# Designing a minibinder against a ferredoxin oxidoreductase subunit

This site asks one small protein to do two kinds of chemistry: cover a greasy patch of helix and loop, and satisfy the backbone hydrogen bonds along a strand edge. The target is the delta subunit of 2-oxoglutarate ferredoxin oxidoreductase from Eubacteriales, and the binder has 73 residues. All structures and binding outcomes here come from computation, not measurement.

Target sequence: MAKFQVQFNSEKCKGCELCRAFCPKGIIVMSAQINNKGYAPASVSRQEECIGCQSCALVCPDGAIAIYQEEETP

Starting binder: PKRPIADSSEEFEAKIHRFNARMVRERPELFDRWVEAVEEEEFRRFLRMVRREGGFSESVIRRIERVGERVFQ

Folding the sequences together gives this model.
Amino acid sequence: MAKFQVQFNSEKCKGCELCRAFCPKGIIVMSAQINNKGYAPASVSRQEECIGCQSCALVCPDGAIAIYQEEETP
Amino acid sequence: PKRPIADSSEEFEAKIHRFNARMVRERPELFDRWVEAVEEEEFRRFLRMVRREGGFSESVIRRIERVGERVFQ
């Protein structure tokens, strides 16, 4: 069973919320803390629920999202 | 080990552009927000790819051009 890890570069994020609008699992939340640019960046609340659809990374205008597939033990 | 399946690499850029080109018709308000958020250089690469692909109507291409003129003048 493959697992996915979504990583946000909070310093690049401008808080547009496009990724949140496209996540089918609804696991993207906006941070309560402000980054160096003055925005509330996106993050993932439940990494284990990510299905690897990539929509958030595809729509992110800041290039702030990377998704990795972890190879699990059989 | 973990493997990237989505990142900001050039290989992934083509997928980004095709995805967002589809949004011109499907989610025009979100497409406009995407154009407002990207750098002008990326928008120019995007528009060049849309014109070269040939699968988009003139009305879609004109809309993309109009949004870019508004955003980047």

The binder's N-terminal strand pairs with target residues Ile67 to Glu71, while its first two helices cover the target's Leu18, Phe22, Leu58, Val59 and Pro61. Each trial modifies the running best, and all substitutions are in the binder.

## Trial 1: Ile16→Gln/Ala37→Phe/Glu42→Arg

Ile16 rests on target Leu58, Ala37 sits on target Pro61, and Glu42 grazes that proline. With these substitutions in place, the binder is predicted to outbind the starting design, and becomes the running best. Gln16 keeps its contact, Phe37 spreads across target Lys14, Cys16 and Pro61, and Arg42 hydrogen-bonds to the target backbone at Cys60 and Pro61. Fuller coverage of these loops probably helps, though no single substitution can take the credit.

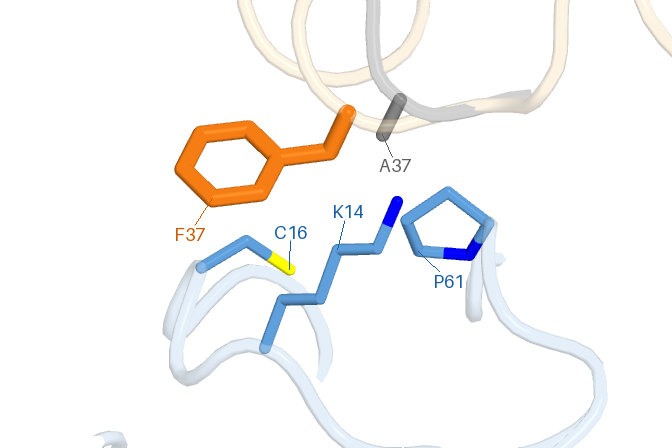
Ala37→Phe beside target Lys14, Cys16 and Pro61, with the old side chain gray, the new one orange and target residues blue. Here and below, any dashes link polar atoms that lie close in one sampled model; the discussion ignores those that don't recur across predictions.

## Trial 2: Arg3→Leu/Gln16→Arg/Arg27→Lys

Arg3 pairs through its backbone with target Gln69, Gln16 contacts target Leu58, and Arg27 brushes target Phe22. For predicted binding, the set is about neutral, and the running best stays. Leu3 preserves the pairing, which needs no particular side chain. Arg16 adds a bond to target Ala57's backbone and Lys27 settles on Phe22, but losses elsewhere may offset them.

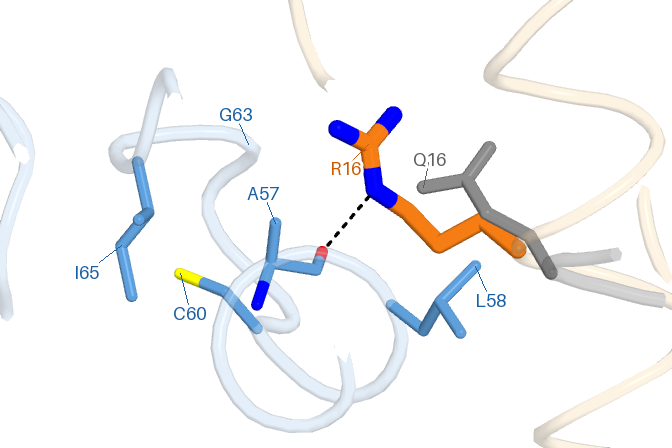
Gln16→Arg near target Ala57 and Leu58.

## Trial 3: Lys2→Pro/His17→Gln/Arg42→His

Lys2 hydrogen-bonds to target Gln5 and lies against target Tyr68 and Glu70; His17 has no stable contact; Arg42 bonds to the target backbone. On this prediction, binding would be little different. Pro2 keeps the packing without the hydrogen bond, and neither Gln17 nor His42 engages. The bonds from Lys2 and Arg42 therefore look dispensable.

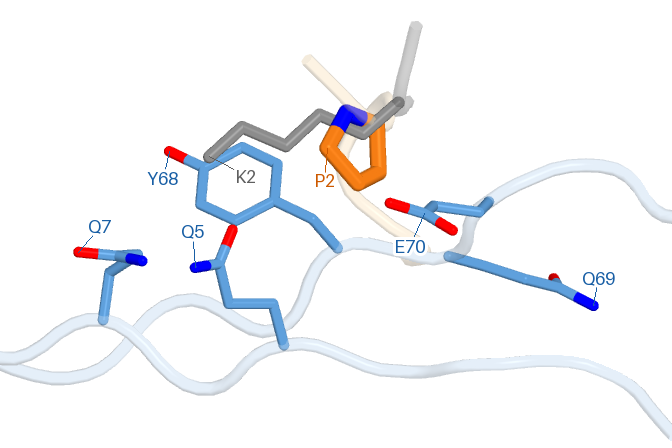
Lys2→Pro near target Gln5, Tyr68 and Glu70.

## Trial 4: Ala6→Leu/Phe37→Trp/Val38→Tyr

Ala6 skims target Gln54, while Phe37 and Val38 share target Pro61. The modelled grip loosens. Leu6 reaches target Gln54 and Leu58, and both new aromatics retain their predecessors' partners, but binder Arg33 slips off target Cys16. The added bulk may disturb the fit.

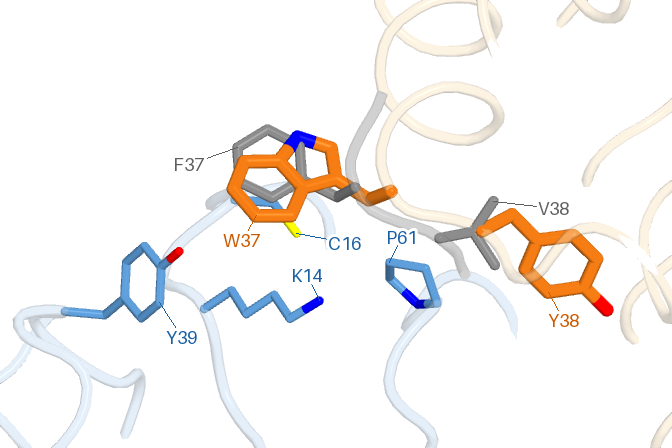
Phe37→Trp/Val38→Tyr around target Lys14, Cys16 and Pro61.

## Trial 5: Lys2→Pro/Trp34→Tyr/Phe37→Ile

Lys2 contacts the target strands, Phe37 covers the loops, and Trp34 spans target Leu18 and Pro61 while bonding to Val59's backbone. This binder is expected to underperform the running best. Pro2 holds only target Tyr68, Ile37 retains the loop contacts, and Tyr34 loses both Leu18 and the bond. Since Pro2 was tolerated earlier, suspicion falls on positions 34 and 37.

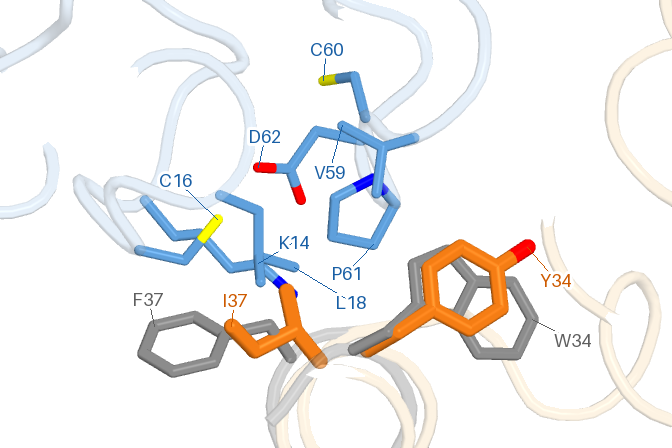
Trp34→Tyr/Phe37→Ile among target Cys16, Leu18, Val59 and Pro61.

## Trial 6: Phe12→Ser/Gln16→Phe

In the first helix, Phe12 covers target Ala57 and Leu58, and Gln16 shares the leucine. Following these substitutions, the binder is predicted to bind more weakly. Phe16 keeps that contact, but Ser12 hardly reaches it. A ring one turn along apparently cannot replace the lost cover.

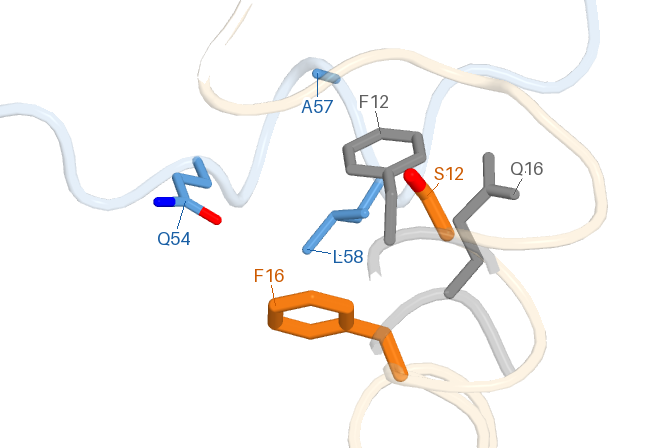
Phe12→Ser/Gln16→Phe beside target Ala57 and Leu58.

## Trial 7: Gln16→Leu/Phe37→Tyr

Gln16 lies on target Leu58, and Phe37 on target Lys14, Cys16 and Pro61. With this pair in place, the model falls far short of the running best. Both new residues keep the same partners, so the contacts do not explain the drop.

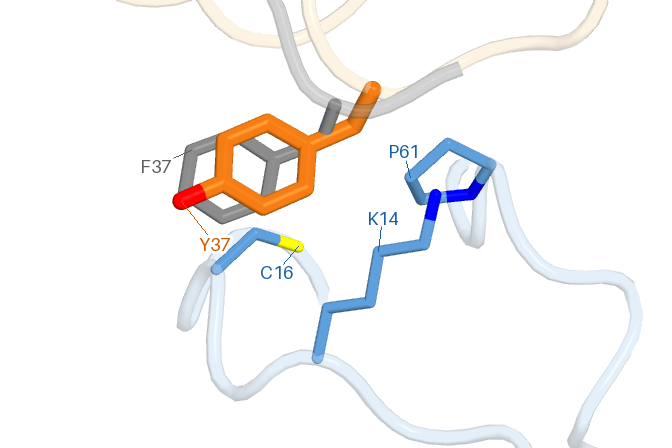
Phe37→Tyr against target Lys14, Cys16 and Pro61.

## Trial 8: Gln16→Phe/Leu30→Glu

Gln16 meets target Leu58, while Leu30, in the second helix, nestles against target Leu18 and Phe22. The pair is detrimental to computed binding. Both positions keep their partners, and new hydrogen bonds appear elsewhere. A carboxylate on greasy surface probably pays for shedding water, although Phe16 may share the blame.

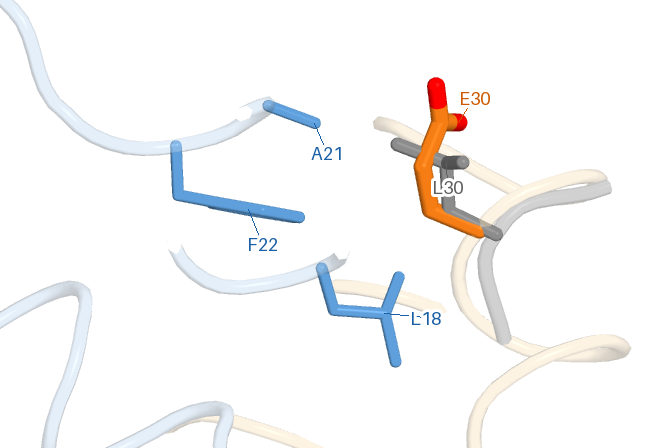
Leu30→Glu near target Leu18 and Phe22.

## Trial 9: Lys2→Gly/Phe12→Ile/Arg42→His

Lys2 touches target Gln5, Tyr68 and Glu70, Phe12 covers target Ala57 and Leu58, and Arg42 bonds to the target backbone. On this prediction, binding would be weaker. Gly2 and Ile12 make only glancing contacts, and His42 none that lasts. His42 was tolerated before, so lost packing is the likelier cause.

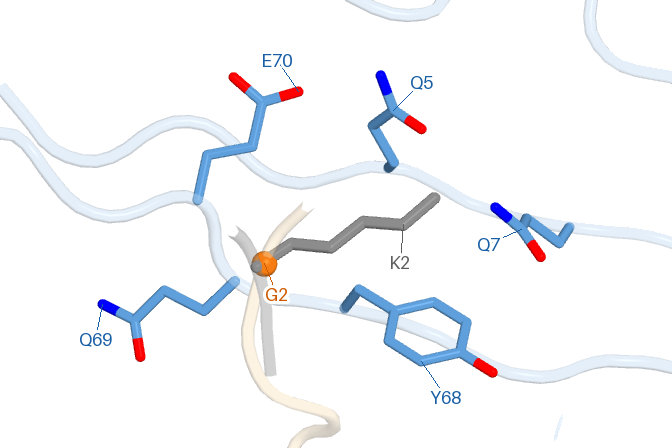
Lys2→Gly near target Gln5, Tyr68 and Glu70.

## Trial 10: Phe12→Gln/Phe19→His/Glu39→Leu

Phe12 covers target Ala57 and Leu58; Phe19 sits among target Phe22, Ser55, Leu58 and Val59; Glu39 forms a salt bridge with target Lys14. The predicted grip loosens drastically. No reliable pose emerges, so new contacts cannot be read. Making two hydrophobic anchors polar is a plausible cause.

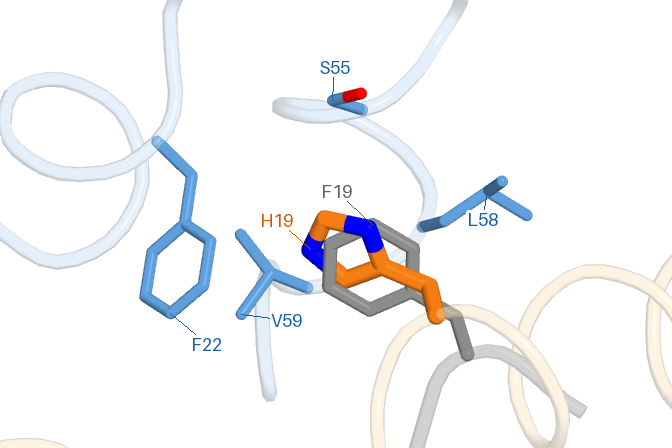
Phe19→His with target Phe22, Ser55, Leu58 and Val59.

## Trial 11: Pro1→Asn/Lys15→Tyr/Gln16→Tyr

Pro1 makes a backbone bond with target Glu71, Lys15 grazes target Gln54 and Leu58, and Gln16 rests on that leucine. The variant is computed to underperform the running best. Asn1 keeps the bond, and the tyrosines gain no partners. Binder Arg42 loses one bond, but the contacts offer no convincing explanation.

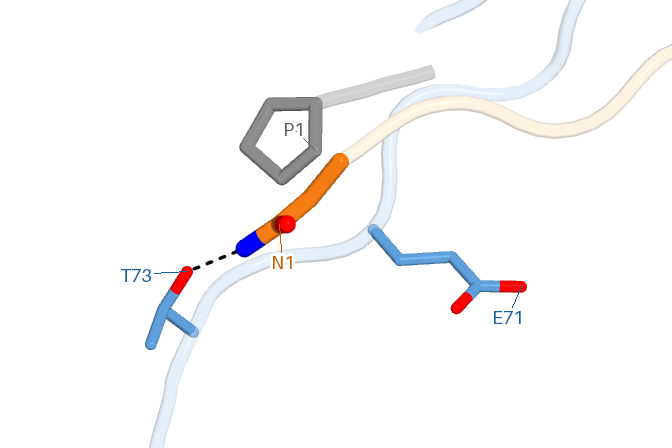
Pro1→Asn near target Glu71 and Thr73.

## Trial 12: Phe12→Val/Gln16→Met/Trp34→Tyr

Phe12 and Gln16 flank target Leu58, and Trp34 bonds to target Val59's backbone. After these substitutions, the binder is expected to bind more weakly. Met16 holds its place, but Val12 loses contact, and Tyr34 touches target Leu18, Val59 and Pro61 without the bond. Shrinking either aromatic could account for this.

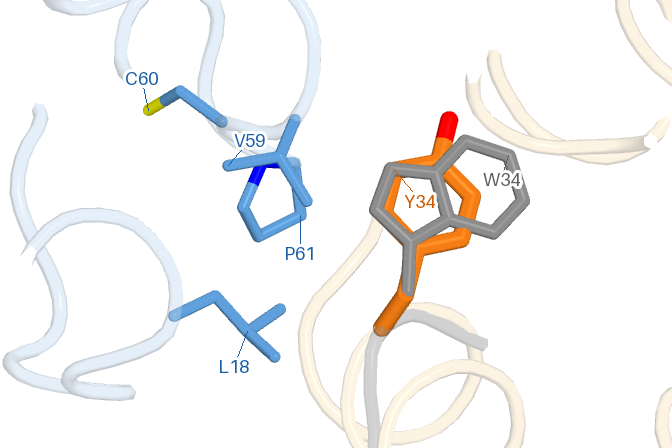
Trp34→Tyr among target Leu18, Val59 and Pro61.

## Trial 13: Lys2→Arg/Phe19→Leu

Lys2 bonds to target Gln5, and Phe19 sits in the middle of the greasy patch. With this pair in place, the model roughly matches the running best, which stays. Arg2 bonds to target Gln5 and Gln7, while Leu19 retains target Phe22, Leu58 and Val59. Position 19 seems to need hydrophobicity more than a ring.

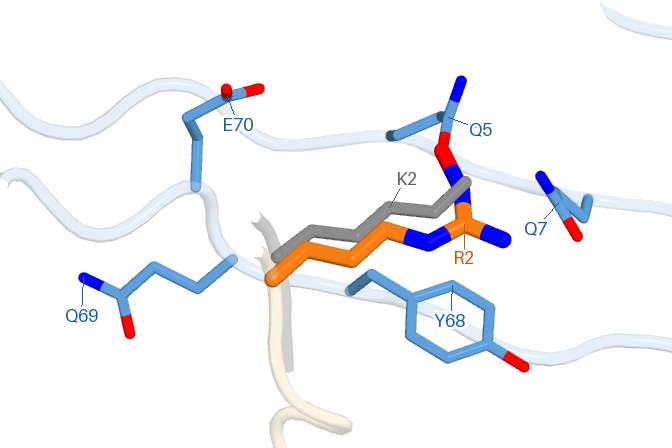
Lys2→Arg near target Gln5, Gln7 and Tyr68.

## Trial 14: Gln16→Trp/Phe37→Glu

Gln16 contacts target Leu58, and Phe37 shields target Cys16 and Pro61. For predicted binding, the pair is severely detrimental. The complex has no trustworthy pose. Charge on the nonpolar loop surface, bulk at position 16, or both may be responsible.

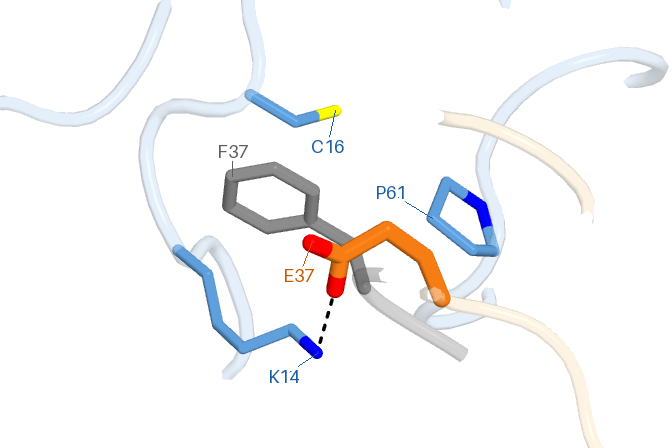
Phe37→Glu with target Lys14, Cys16 and Pro61.

## Trial 15: Lys15→Ala/Glu26→Arg/Ile61→Val/Glu69→Arg

Lys15 brushes target Gln54 and Leu58; the binder's Glu26, Ile61 and Glu69 have no lasting target contact. On this prediction, binding would be stronger, and all four are carried forward. Ala15 still grazes Leu58, the others stay clear, and binder Phe37 gains a backbone bond to target Lys14. Contacts explain little, so the benefit may lie in the binder's fold or overall charge.

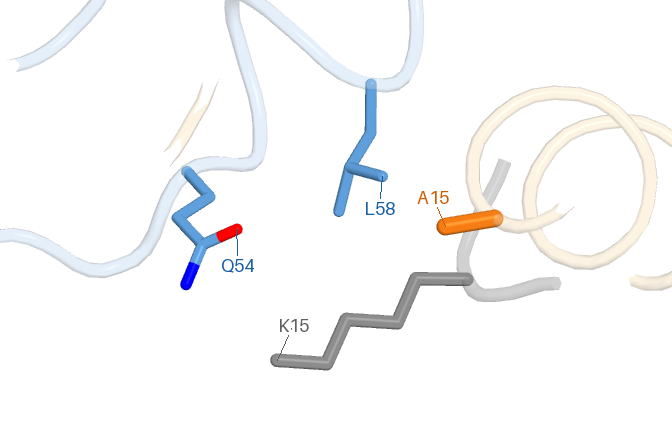
Lys15→Ala near target Gln54 and Leu58.

## Trial 16: Asp7→Gly/Val24→Ala

Asp7, in the loop after the binder's strand, skims target Ala66, while Val24 makes no steady contact. The modelled grip tightens, giving a new running best. Gly7 lightly touches target Ile65 and Ala66, and Ala24 stays clear. Binder Ala6 regains target Gln54, though the salt bridge to target Lys14 goes. Glycine's flexibility may let the strand settle.

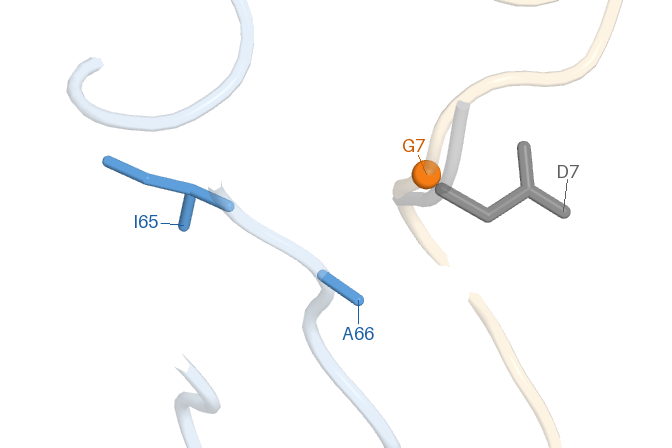
Asp7→Gly beside target Ile65 and Ala66.

## Trial 17: Ala6→Phe/Phe12→Tyr/Glu39→Ala

Ala6 fits against target Gln54 and pairs with target Ile67, Phe12 covers target Ala57 and Leu58, and Glu39 now only grazes target Lys14. This binder is predicted to underperform the running best. Tyr12 keeps its packing and bonds to Ala57's backbone, while Ala39 loses touch. Phe6 shifts to Leu58 and forfeits the pairing, suggesting that it is too large.

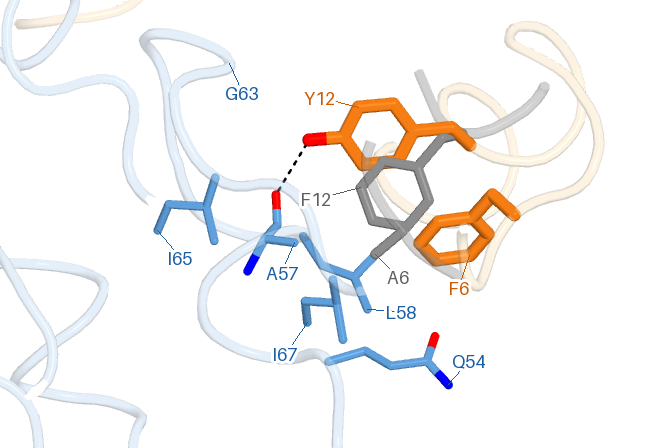
Ala6→Phe/Phe12→Tyr near target Gln54, Ala57, Leu58 and Ile67.

## Trial 18: Lys2→Gln/Ile5→Thr

Lys2 contacts target Gln5, Tyr68 and Glu70, while Ile5 tucks against target Phe4, Gln54 and Ile67, pairing with the last. Following these substitutions, the model binds more weakly. Gln2 merely brushes target Gln69, Thr5 disengages, and binder Ala6 loses its pairing too. Because position 2 has tolerated other residues, Ile5 is probably what pins the strand down.

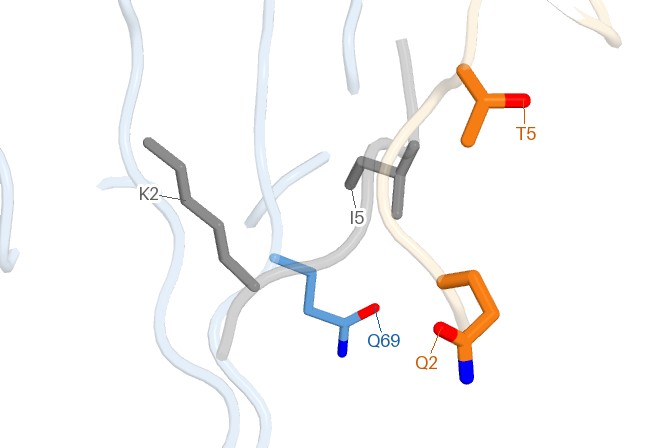
Lys2→Gln/Ile5→Thr near target Gln69, with the old binder laid onto the new pose.

## Trial 19: Pro4→Thr/Phe19→Gln

Pro4 lies on target Tyr68, and Phe19 contacts target Phe22, Ser55, Leu58 and Val59. With this pair in place, the binder is expected to trail the running best. Thr4 keeps Tyr68, but Gln19 loses Phe22 and Ser55, and binder Met23 and Trp34 lose contacts with Val59. An amide probably suits this patch poorly.

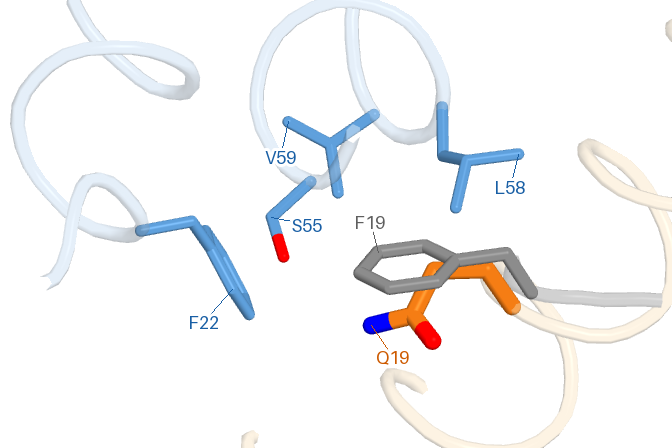
Phe19→Gln among target Phe22, Ser55, Leu58 and Val59.

## What the target wants from a binder

The best design is that of trial 16, which also carries the substitutions of trials 1 and 15. It is predicted to bind far better than the start, with a confidently modelled interface.

Final binder: PKRPIAGSSEEFEAAQHRFNARMARRRPELFDRWVEFVEEERFRRFLRMVRREGGFSESVVRRIERVGRRVFQ

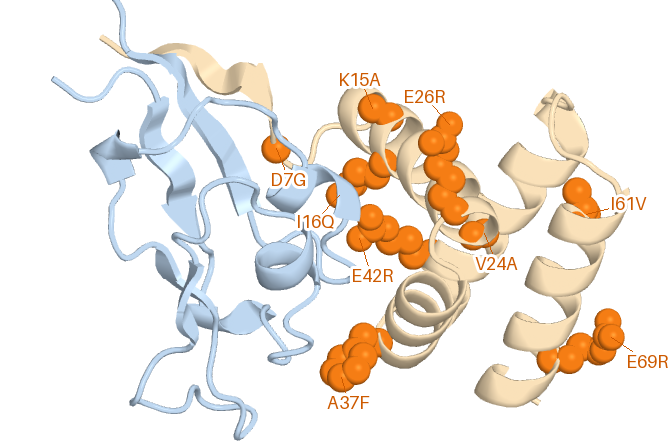
The final complex, with the target pale blue, the binder pale orange and side chains that differ from the start as orange spheres.

Substitutions always came in groups, so preferences at single positions are inferences. The predictions favor a binder strand paired with target Ile67 to Glu71, held by hydrophobic Ile5 and small Ala6, with glycine following. Positions 2 and 3 allow some variety.

Over the target helices, they favor Phe12, a large hydrophobic residue at 19 (Phe or Leu), Met23 and Leu30. Position 16 accepts Gln or Arg, both able to reach the target backbone; every hydrophobic replacement for the glutamine appeared in a design predicted to be weaker. Around target Pro61, they favor Trp34 and Phe37, while Arg42's hydrogen bonds seem optional.

They disfavor a smaller residue at 12, polar or charged side chains at 5, 19, 30 and 37, and extra bulk at 6 or around target Pro61. Positions outside the interface also merit attention, since both later predicted gains came from residues that touch the target lightly or not at all.